Let's begin with the patch of the target that the binder covers. It is a mixed surface: part of a helix, the edges of several strands, and loops between them. Acidic and basic side chains lie close together there, with small greasy areas in between. A binder therefore has to match charges and fill shallow hydrophobic ground at the same time.

The target is a copper amine oxidase N-terminal domain-containing protein from the Terrabacteria group, and the binder is a nanobody. Every structure and every effect on binding described here is computed by a prediction model, and none has been measured at the bench. Residues are numbered straight along each chain as shown, not by an antibody scheme.

Target sequence: YALPFKVTAENPQPTPKSVDKVSIVINNVHLKDTGYLKDGVSHLPIRAVTEAIGGKVEWHPDTKQVTVNGHDLKETIENGVSYAPARELATVLGLQVDWDGTTKTVKLSKGCECK
Starting nanobody: EVQLVESGGGLVQAGDSLRLSCTASGRTLSDAYVAWFRQAPGKEREFVSVIYVRYGITDYADSVRGRFSISADSAKNTVYLQMNSLKPEDTAVYYCAVDTLLRDGNDYDEKTYDHWGQGTQVTVSS

Computed backbone of the complex, before any changes:
């Protein structure tokens, strides 16, 4: 049932801005998996990131919790995938984290504490 | 709403130790990143140390690594900076800062932290 104007005044509410996808780079290698940005916080796919660096991920069905290297993470489940804040995940994995707001990219690295 | 109070600063001689405390009120630190920064006269504020209180995971600036130790007592809502083998170069106002929002940024950048104490003076004479 169309309005007389072509203007979208009765349009569905606009989708959130397109800043919701986050690219992931680990040691200068782009992952095919992406994260999402919400309220200034990038959320990364826990298993994809953790396994990319050889870490251990465990799912606990009875508590519905994800542990990474023995640490419980604050996860959000989207489409059957568990996500965690990038800084927290990097901390638990012993990675340095950088954010490039221009490219919407989280860069993770095993930084050397070079003296 | 969140208030941070530093204590433990003072005047000491090179080689001495001091322990700084940062006690929070208005919010628990249990899921927070808590960092110490310092600012010497005429210098920019610089990162010293950070702890993610939830897991006790720490990091340090290279200039203090091996001499300073950061720790937390979640029951007292307090973070400590143990400063050993102090040098005159460590003279500065030391600030406690907290990030509770986990916004994107790096742990070493002061802009990452959303609440700050007023600072405590540490003076190390030679």
């Amino acid at each position: 049932y169309a309005l007389p104007f072509k203007v979208t005044a009765e349009n569905p509410q606009p989708t959130p801005k397109s800043v919701d996808k986050v690219s992931i780079v680990i040691n200068n290698v782009h992952l095919k998996d992406t994260g999402y940005l919400k309220d200034g916080v990038s959320h990364l796919p826990i298993r994809a990131v953790t396994e990319a660096i050889g870490g251990k991920v465990e799912w606990h069905p009875d508590t519905k919790q994800v542990t990474v290297n023995g640490h419980d993470l604050k996860e959000t489940i989207e489409n059957g995938v568990s996500y965690a804040p990038a800084r927290e995940l990097a901390t638990v994995l012993g990675l340095q984290v950088d954010w490039d707001g221009t490219t919407k990219t989280v860069k993770l690295s095993k930084g050397c504490e070079c003296k | 709403e969140v208030q941070l109070v530093e204590s433990g600063g003072g005047l000491v001689q090179a080689g001495d130790s001091l322990r700084l405390s940062c006690t929070a009120s208005g919010r628990t630190l249990s899921d927070a990143y808590v960092a110490w920064f310092r600012q010497a006269p005429g210098k920019e504020r610089e990162f010293v140390s950070v702890i993610y209180v939830r897991y006790g995971i720490t990091d340090y600036a290279d200039s203090v690594r091996g001499r300073f130790s950061i720790s937390a007592d979640s029951a007292k809502n307090t973070v400590y900076l143990q400063m050993n083998s102090l040098k005159p170069e460590d003279t500065a106002v030391y600030y406690c800062a907290v990030d509770t929002l986990l916004r994107d940024g790096n742990d070493y950048d002061e802009k990452t932290y959303d609440h700050w104490g007023q600072g405590t003076q540490v003076t190390v004479s030679s």

In the starting model, the first binder loop, CDR1, brings Asp31 to the target's Lys74 and Tyr33 to the target's Arg87 and Thr91. CDR2 lays Tyr52, Arg54, Tyr55 and Ile57 along the helix and the loop beside it. CDR3 reaches the strands, with Asp99 and Asp107 both paired with the target's Arg87. This design is our first incumbent.

The first variant is p.Gly105Asp + p.Asp107Arg, both in CDR3, and it underperforms the incumbent in silico by a wide margin. In the incumbent, Asp107 forms a salt bridge with the target's Arg87, while Gly105 only grazes Arg87, Val97 and Trp99. The variant's modelled pose is too uncertain to read new contacts. A likely factor is that Arg107 sets positive charge against positive charge, though the two swaps are not separated. The incumbent stays.

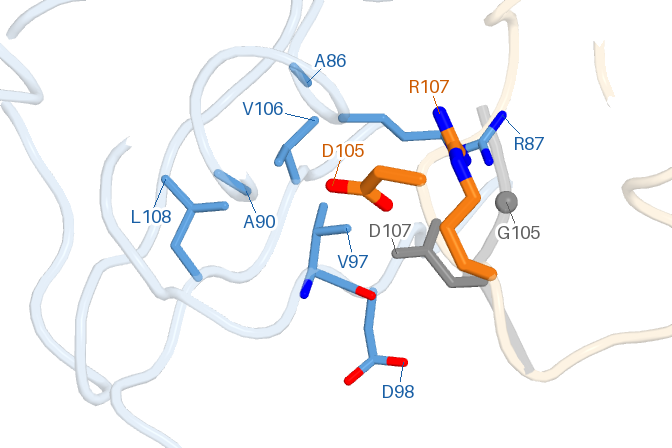
Close-up of p.Gly105Asp + p.Asp107Arg laid onto the earlier design's pose, near target residues Arg87, Val97 and Asp98, with old side chains gray, new ones orange and the target's residues blue. Dashes in these pictures mark polar contacts in a single prediction; the discussion ignores those that don't recur across predictions.

Next comes p.Leu102Ala, also in CDR3, and computed binding goes up by a large step. Leu102 packs against the target's Pro85; Ala102 rests against Glu88 instead. Nearby, the backbone of Asn106 now bonds to the backbone of the target's Val97, and Asp107 gains hydrogen bonds to Gln96 from both its backbone and its side chain. Asp104 gives up a backbone bond to Gly40. Perhaps the smaller side chain lets the loop settle better. Ala102 is carried forward.

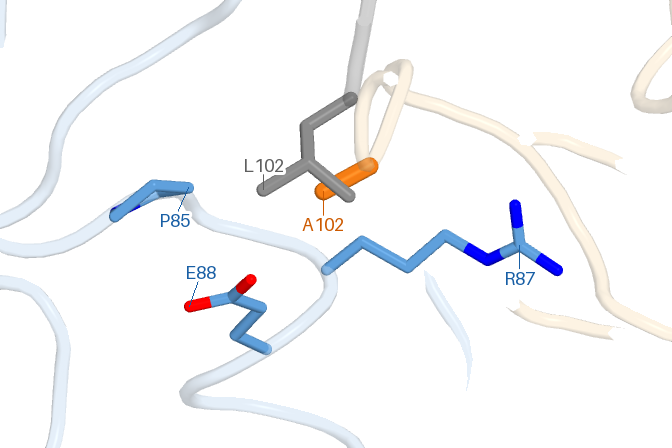
Close-up of p.Leu102Ala beside target residues Pro85, Arg87 and Glu88.

In CDR2, p.Tyr52Trp is strongly disfavored by the calculation. Tyr52 hydrogen-bonds to the target's Glu88 and packs on Glu88 and Thr91. Trp52 keeps that packing and even adds Val92, but the hydrogen bond is gone. The loss of that polar contact probably contributes, since the packing itself has not shrunk. Tyr52 remains.

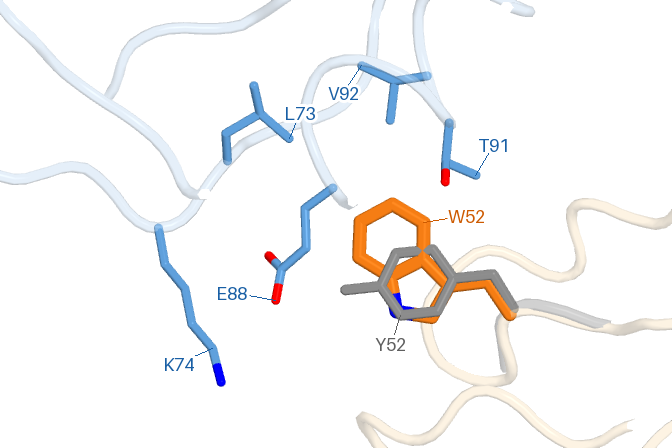
Close-up of p.Tyr52Trp beside target residues Lys74, Glu88, Thr91 and Val92.

Staying in CDR2, we try p.Tyr55Lys + p.Asp59Arg, and the pair is predicted to bind more tightly than the incumbent. Tyr55 packs on the target's His71, Asp72, Leu73 and Val92, and its side chain bonds to the backbone of Asp72. Lys55 keeps that bond, gives up much of the packing and gains a salt bridge with Asp72. Asp59 has no steady contact, while Arg59 lightly brushes Gly94, Leu95 and Gln96. Placing a positive charge beside the target's Asp72 is a plausible source of the gain, but the pair is not split. Both swaps join the incumbent.

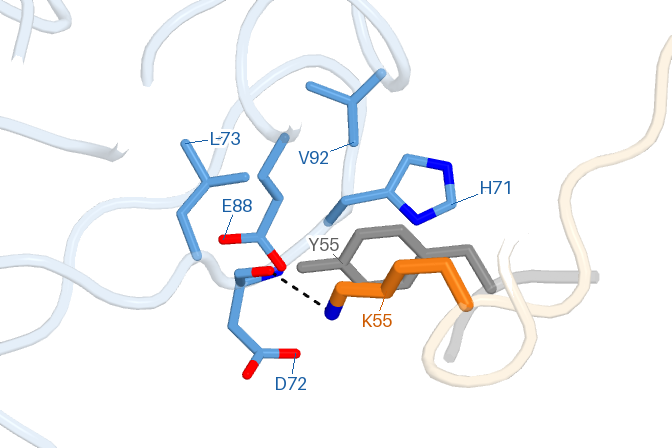
Close-up of p.Tyr55Lys beside target residues His71, Asp72, Leu73 and Val92.

Now a triple variant, p.Tyr33Val + p.Arg103Lys + p.Gly105Tyr, spans CDR1 and CDR3. It is predicted to weaken binding severely. In the incumbent, Tyr33 packs on the target's Arg87 and Thr91 and hydrogen-bonds to Thr91 and to the backbone of Arg87. Arg103 and Gly105 make only glancing contacts. The new pose cannot be trusted, so the replacements' contacts remain unknown. Val33 has neither the ring nor the hydroxyl of tyrosine, which may matter, but three swaps share this result. None is kept.

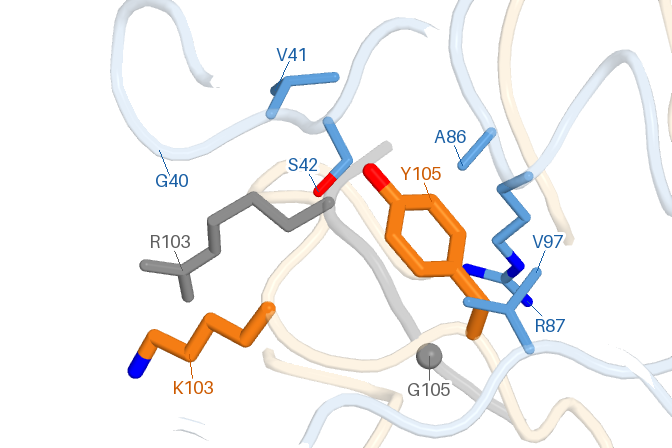
Close-up of p.Arg103Lys and p.Gly105Tyr laid onto the earlier design's pose, near target residues Gly40, Val41, Arg87 and Val97.

The variant p.Tyr33Gln tests that CDR1 position alone, and it underperforms in silico, again by a lot. The model offers no dependable placement for Gln33 against the target's Arg87 and Thr91. Glutamine can still form hydrogen bonds but has no aromatic ring, so polarity alone does not seem to be enough here. Tyr33 stays.

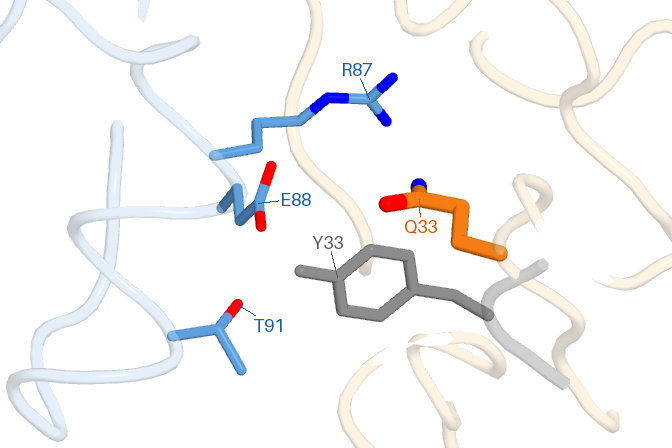
Close-up of p.Tyr33Gln beside target residues Arg87, Glu88 and Thr91.

Back in CDR3, take p.Ala102Tyr + p.Thr112Val. Computed binding goes down. Ala102 only skims the target's Val41, whereas Tyr102 packs on Lys74, Pro85 and Glu88. Thr112 has slight contact with Arg87, and Val112 packs on it more firmly. Elsewhere, Asp62 loses a backbone bond to the target's Glu113. On balance the contacts look richer, so they do not explain the decline. The incumbent keeps Ala102 and Thr112.

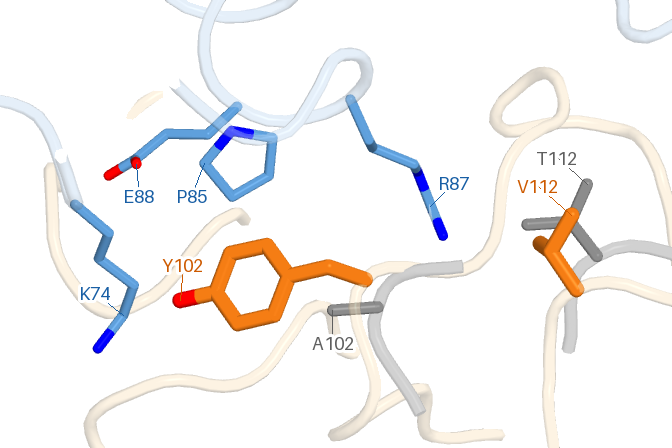
Close-up of p.Ala102Tyr + p.Thr112Val beside target residues Lys74, Pro85, Arg87 and Glu88.

One half of that pair now goes in alone. The variant p.Thr112Val is predicted to bind much more weakly than the incumbent. Val112 touches the target's Arg87 as lightly as Thr112 does, while Asn106 loses its packing on Gln96 and Asp62 again loses its bond to Glu113. These small shifts hardly account for so large a drop. Still, the swap is harmful by itself in the model, and adding Tyr102 appears to soften the damage. Thr112 remains.

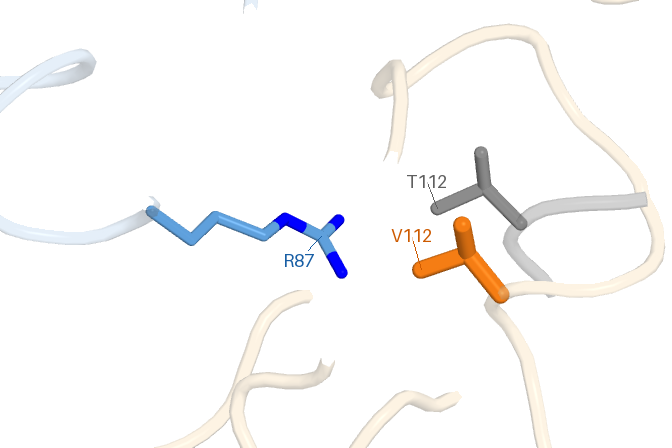
Close-up of p.Thr112Val beside the target's Arg87.

For p.Tyr33Thr + p.Arg54Thr, in CDR1 and CDR2, the verdict is a large predicted loss. The incumbent's Arg54 forms salt bridges with the target's Asp72 and Glu88 and bonds to the backbone of Asp72, despite sitting close to the positive Lys74. Tyr33 makes the contacts already described. No reliable pose emerges for either threonine. Thr54 carries no charge to answer the two acids, which may be part of the cost, but the swaps are not separated. Both are dropped.

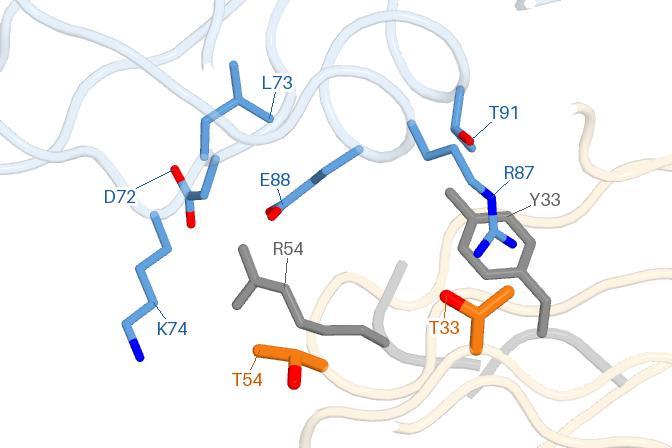
Close-up of p.Tyr33Thr + p.Arg54Thr beside target residues Asp72, Arg87, Glu88 and Thr91.

The variant p.Lys55Tyr + p.Asp107Tyr returns position 55 to its original residue and changes CDR3 as well. The calculation disfavors it heavily. Lys55 pairs with the target's Asp72, while Asp107 pairs with Arg87 and bonds to Gln96. The variant's pose is too unsure to show what the tyrosines do. Each swap removes a charge that has an opposite partner on the target, a reasonable though unproven explanation. The incumbent holds.

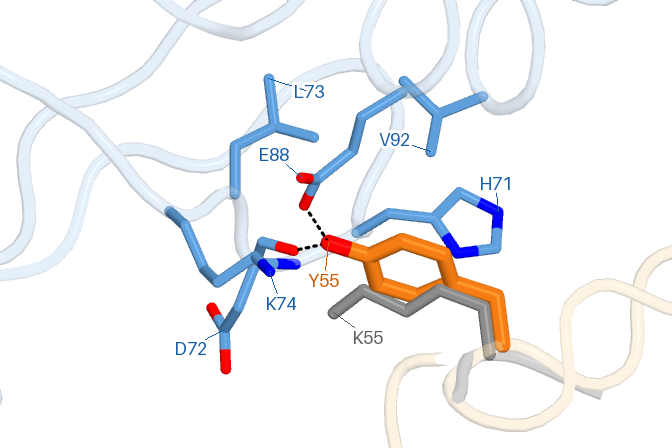
Close-up of p.Lys55Tyr beside target residues His71, Asp72, Leu73 and Val92.

With p.Ile57Leu + p.Asp104Gly, in CDR2 and CDR3, the variant underperforms the incumbent in silico. Leu57 keeps the packing of Ile57 on the target's His71, Thr91 and Val92. Asp104, by contrast, hydrogen-bonds to both the side chain and the backbone of Ser42, and Gly104 only brushes Arg87. With no side chain to make those bonds, Gly104 is the likelier weak point, though Leu57 is not cleared. Neither swap is kept.

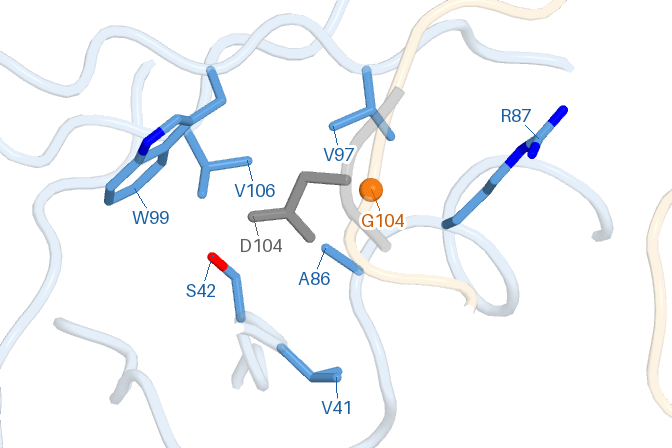
Close-up of p.Asp104Gly beside target residues Val41, Ser42, Arg87 and Val97.

Three neighbors in CDR3 change together in p.Leu101Ala + p.Ala102Tyr + p.Asn106Pro, and this variant outperforms the incumbent in silico. Leu101 has no steady contact, and Ala101 barely meets the target's Val41. Tyr102 again packs on Lys74, Pro85 and Glu88. Asn106 gives up its bonds to Val97 and Asp98 along with its packing on Gln96, while Pro106 packs on Asp98. Tyr113 gains a hydrogen bond to Arg87. The broad aromatic surface of Tyr102 may outweigh the lost bonds, but the three swaps share the credit. All are carried forward.

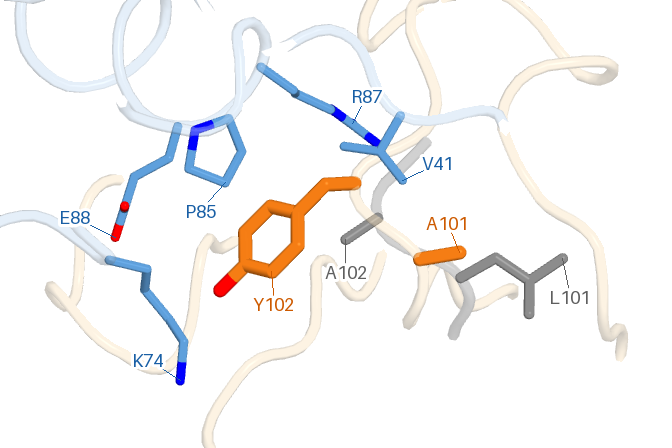
Close-up of p.Leu101Ala + p.Ala102Tyr beside target residues Val41, Lys74, Pro85 and Glu88.

Against this new incumbent, p.Tyr33Phe + p.Tyr52Phe + p.Tyr102Met is predicted to weaken binding. Phe33 and Phe52 keep their packing but lose the hydrogen bonds to the target's Arg87 backbone, Thr91 and Glu88. Met102 stays on Pro85 and Glu88 but leaves Lys74. Arg54 also loses its links to Asp72. The missing hydroxyls probably contribute, though no single swap can be blamed. The three tyrosines stay.

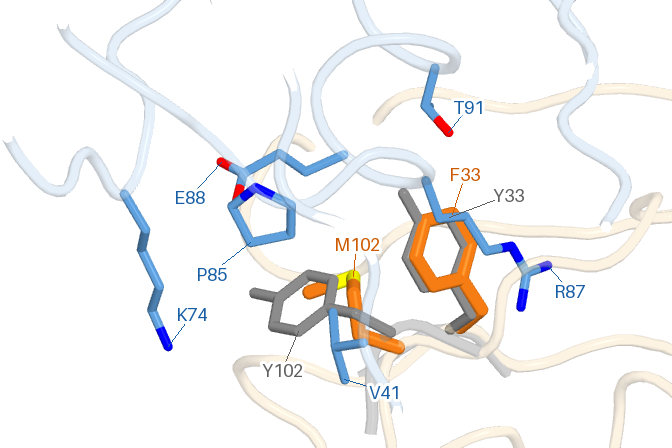
Close-up of p.Tyr33Phe and p.Tyr102Met beside target residues Lys74, Pro85, Arg87, Glu88 and Thr91.

In CDR2, p.Ile57Asn + p.Arg59Asn brings a steep fall in computed binding. Ile57 packs on the target's Thr91 and Val92, and Arg59 only skims Gly94, Leu95 and Gln96. The variant has no pose firm enough to interpret. Polar Asn57 is a poor match for a greasy contact, which may explain part of the fall, but Arg59 changes too. Both swaps are rejected.

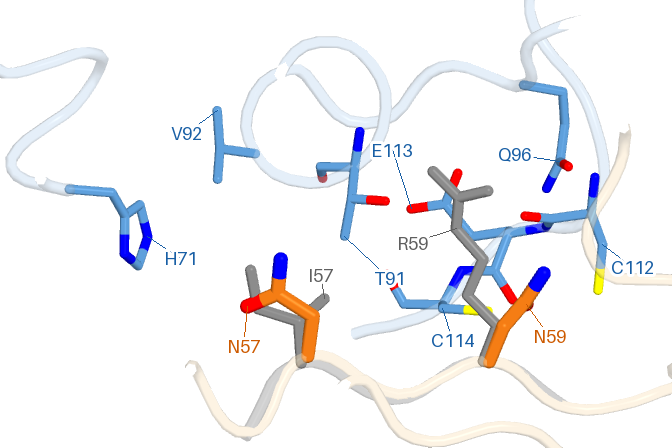
Close-up of p.Ile57Asn + p.Arg59Asn laid onto the earlier design's pose, near target residues His71, Thr91, Val92 and Gln96.

Finally, p.Tyr102Ile changes one CDR3 residue, and the variant is predicted to bind more weakly than the incumbent. Tyr102 spans the target's Lys74, Pro85 and Glu88; Ile102 leaves all three and packs on Arg87. Isoleucine is hydrophobic but lacks the flat ring, which probably matters for that contact. Tyr102 remains.

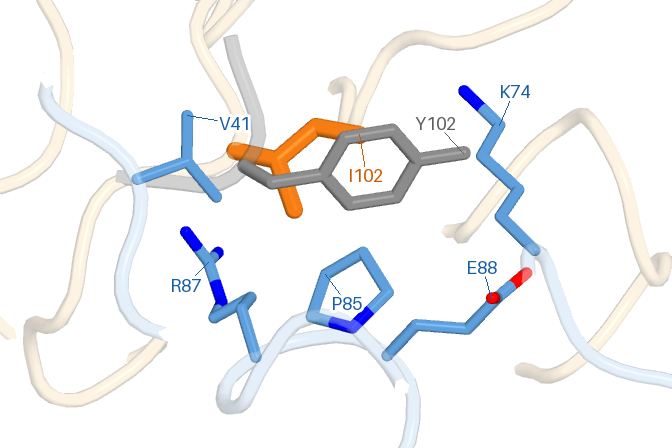
Close-up of p.Tyr102Ile beside target residues Lys74, Pro85, Arg87 and Glu88.

The overall best is therefore the variant that brought in Ala101, Tyr102 and Pro106, on top of Lys55 and Arg59. It is predicted to bind far more tightly than the starting nanobody.

Final nanobody: EVQLVESGGGLVQAGDSLRLSCTASGRTLSDAYVAWFRQAPGKEREFVSVIYVRKGITRYADSVRGRFSISADSAKNTVYLQMNSLKPEDTAVYYCAVDTAYRDGPDYDEKTYDHWGQGTQVTVSS

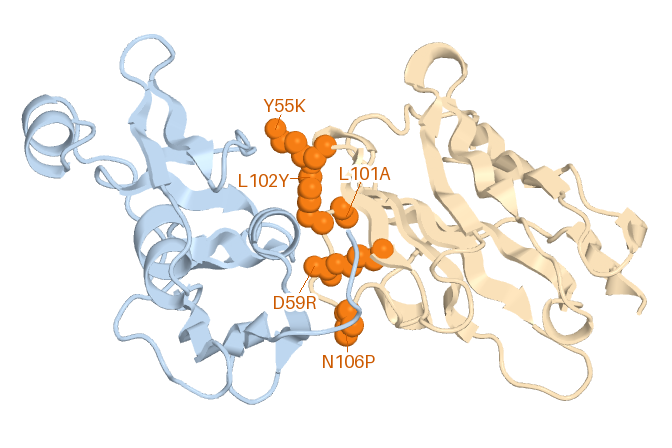
The whole final complex, with the target pale blue, the binder pale orange and the side chains that differ from the start shown as orange spheres.

So what does this target want from a binder? The predictions favor tyrosine at binder position 33, where losing the ring is costly and losing only the hydroxyl may also hurt. They favor tyrosine at 52, which both packs and bonds to the target's Glu88. At 102, tyrosine is preferred to isoleucine, and small alanine to the original leucine; tyrosine and alanine are never compared on their own.

Charge needs matching. Positive side chains at 54 and 55 suit the target's Asp72, with Glu88 also in reach of Arg54, while acidic Asp107 suits Arg87. The support at these three positions comes from combined swaps, so it is suggestive only. The same caution applies to keeping Asp104 for Ser42 and a hydrophobic residue at 57 for Thr91 and Val92.

The things to avoid are a positive charge facing Arg87, a polar residue at 57, and valine at 112, which is costly on its own for reasons the contacts do not reveal.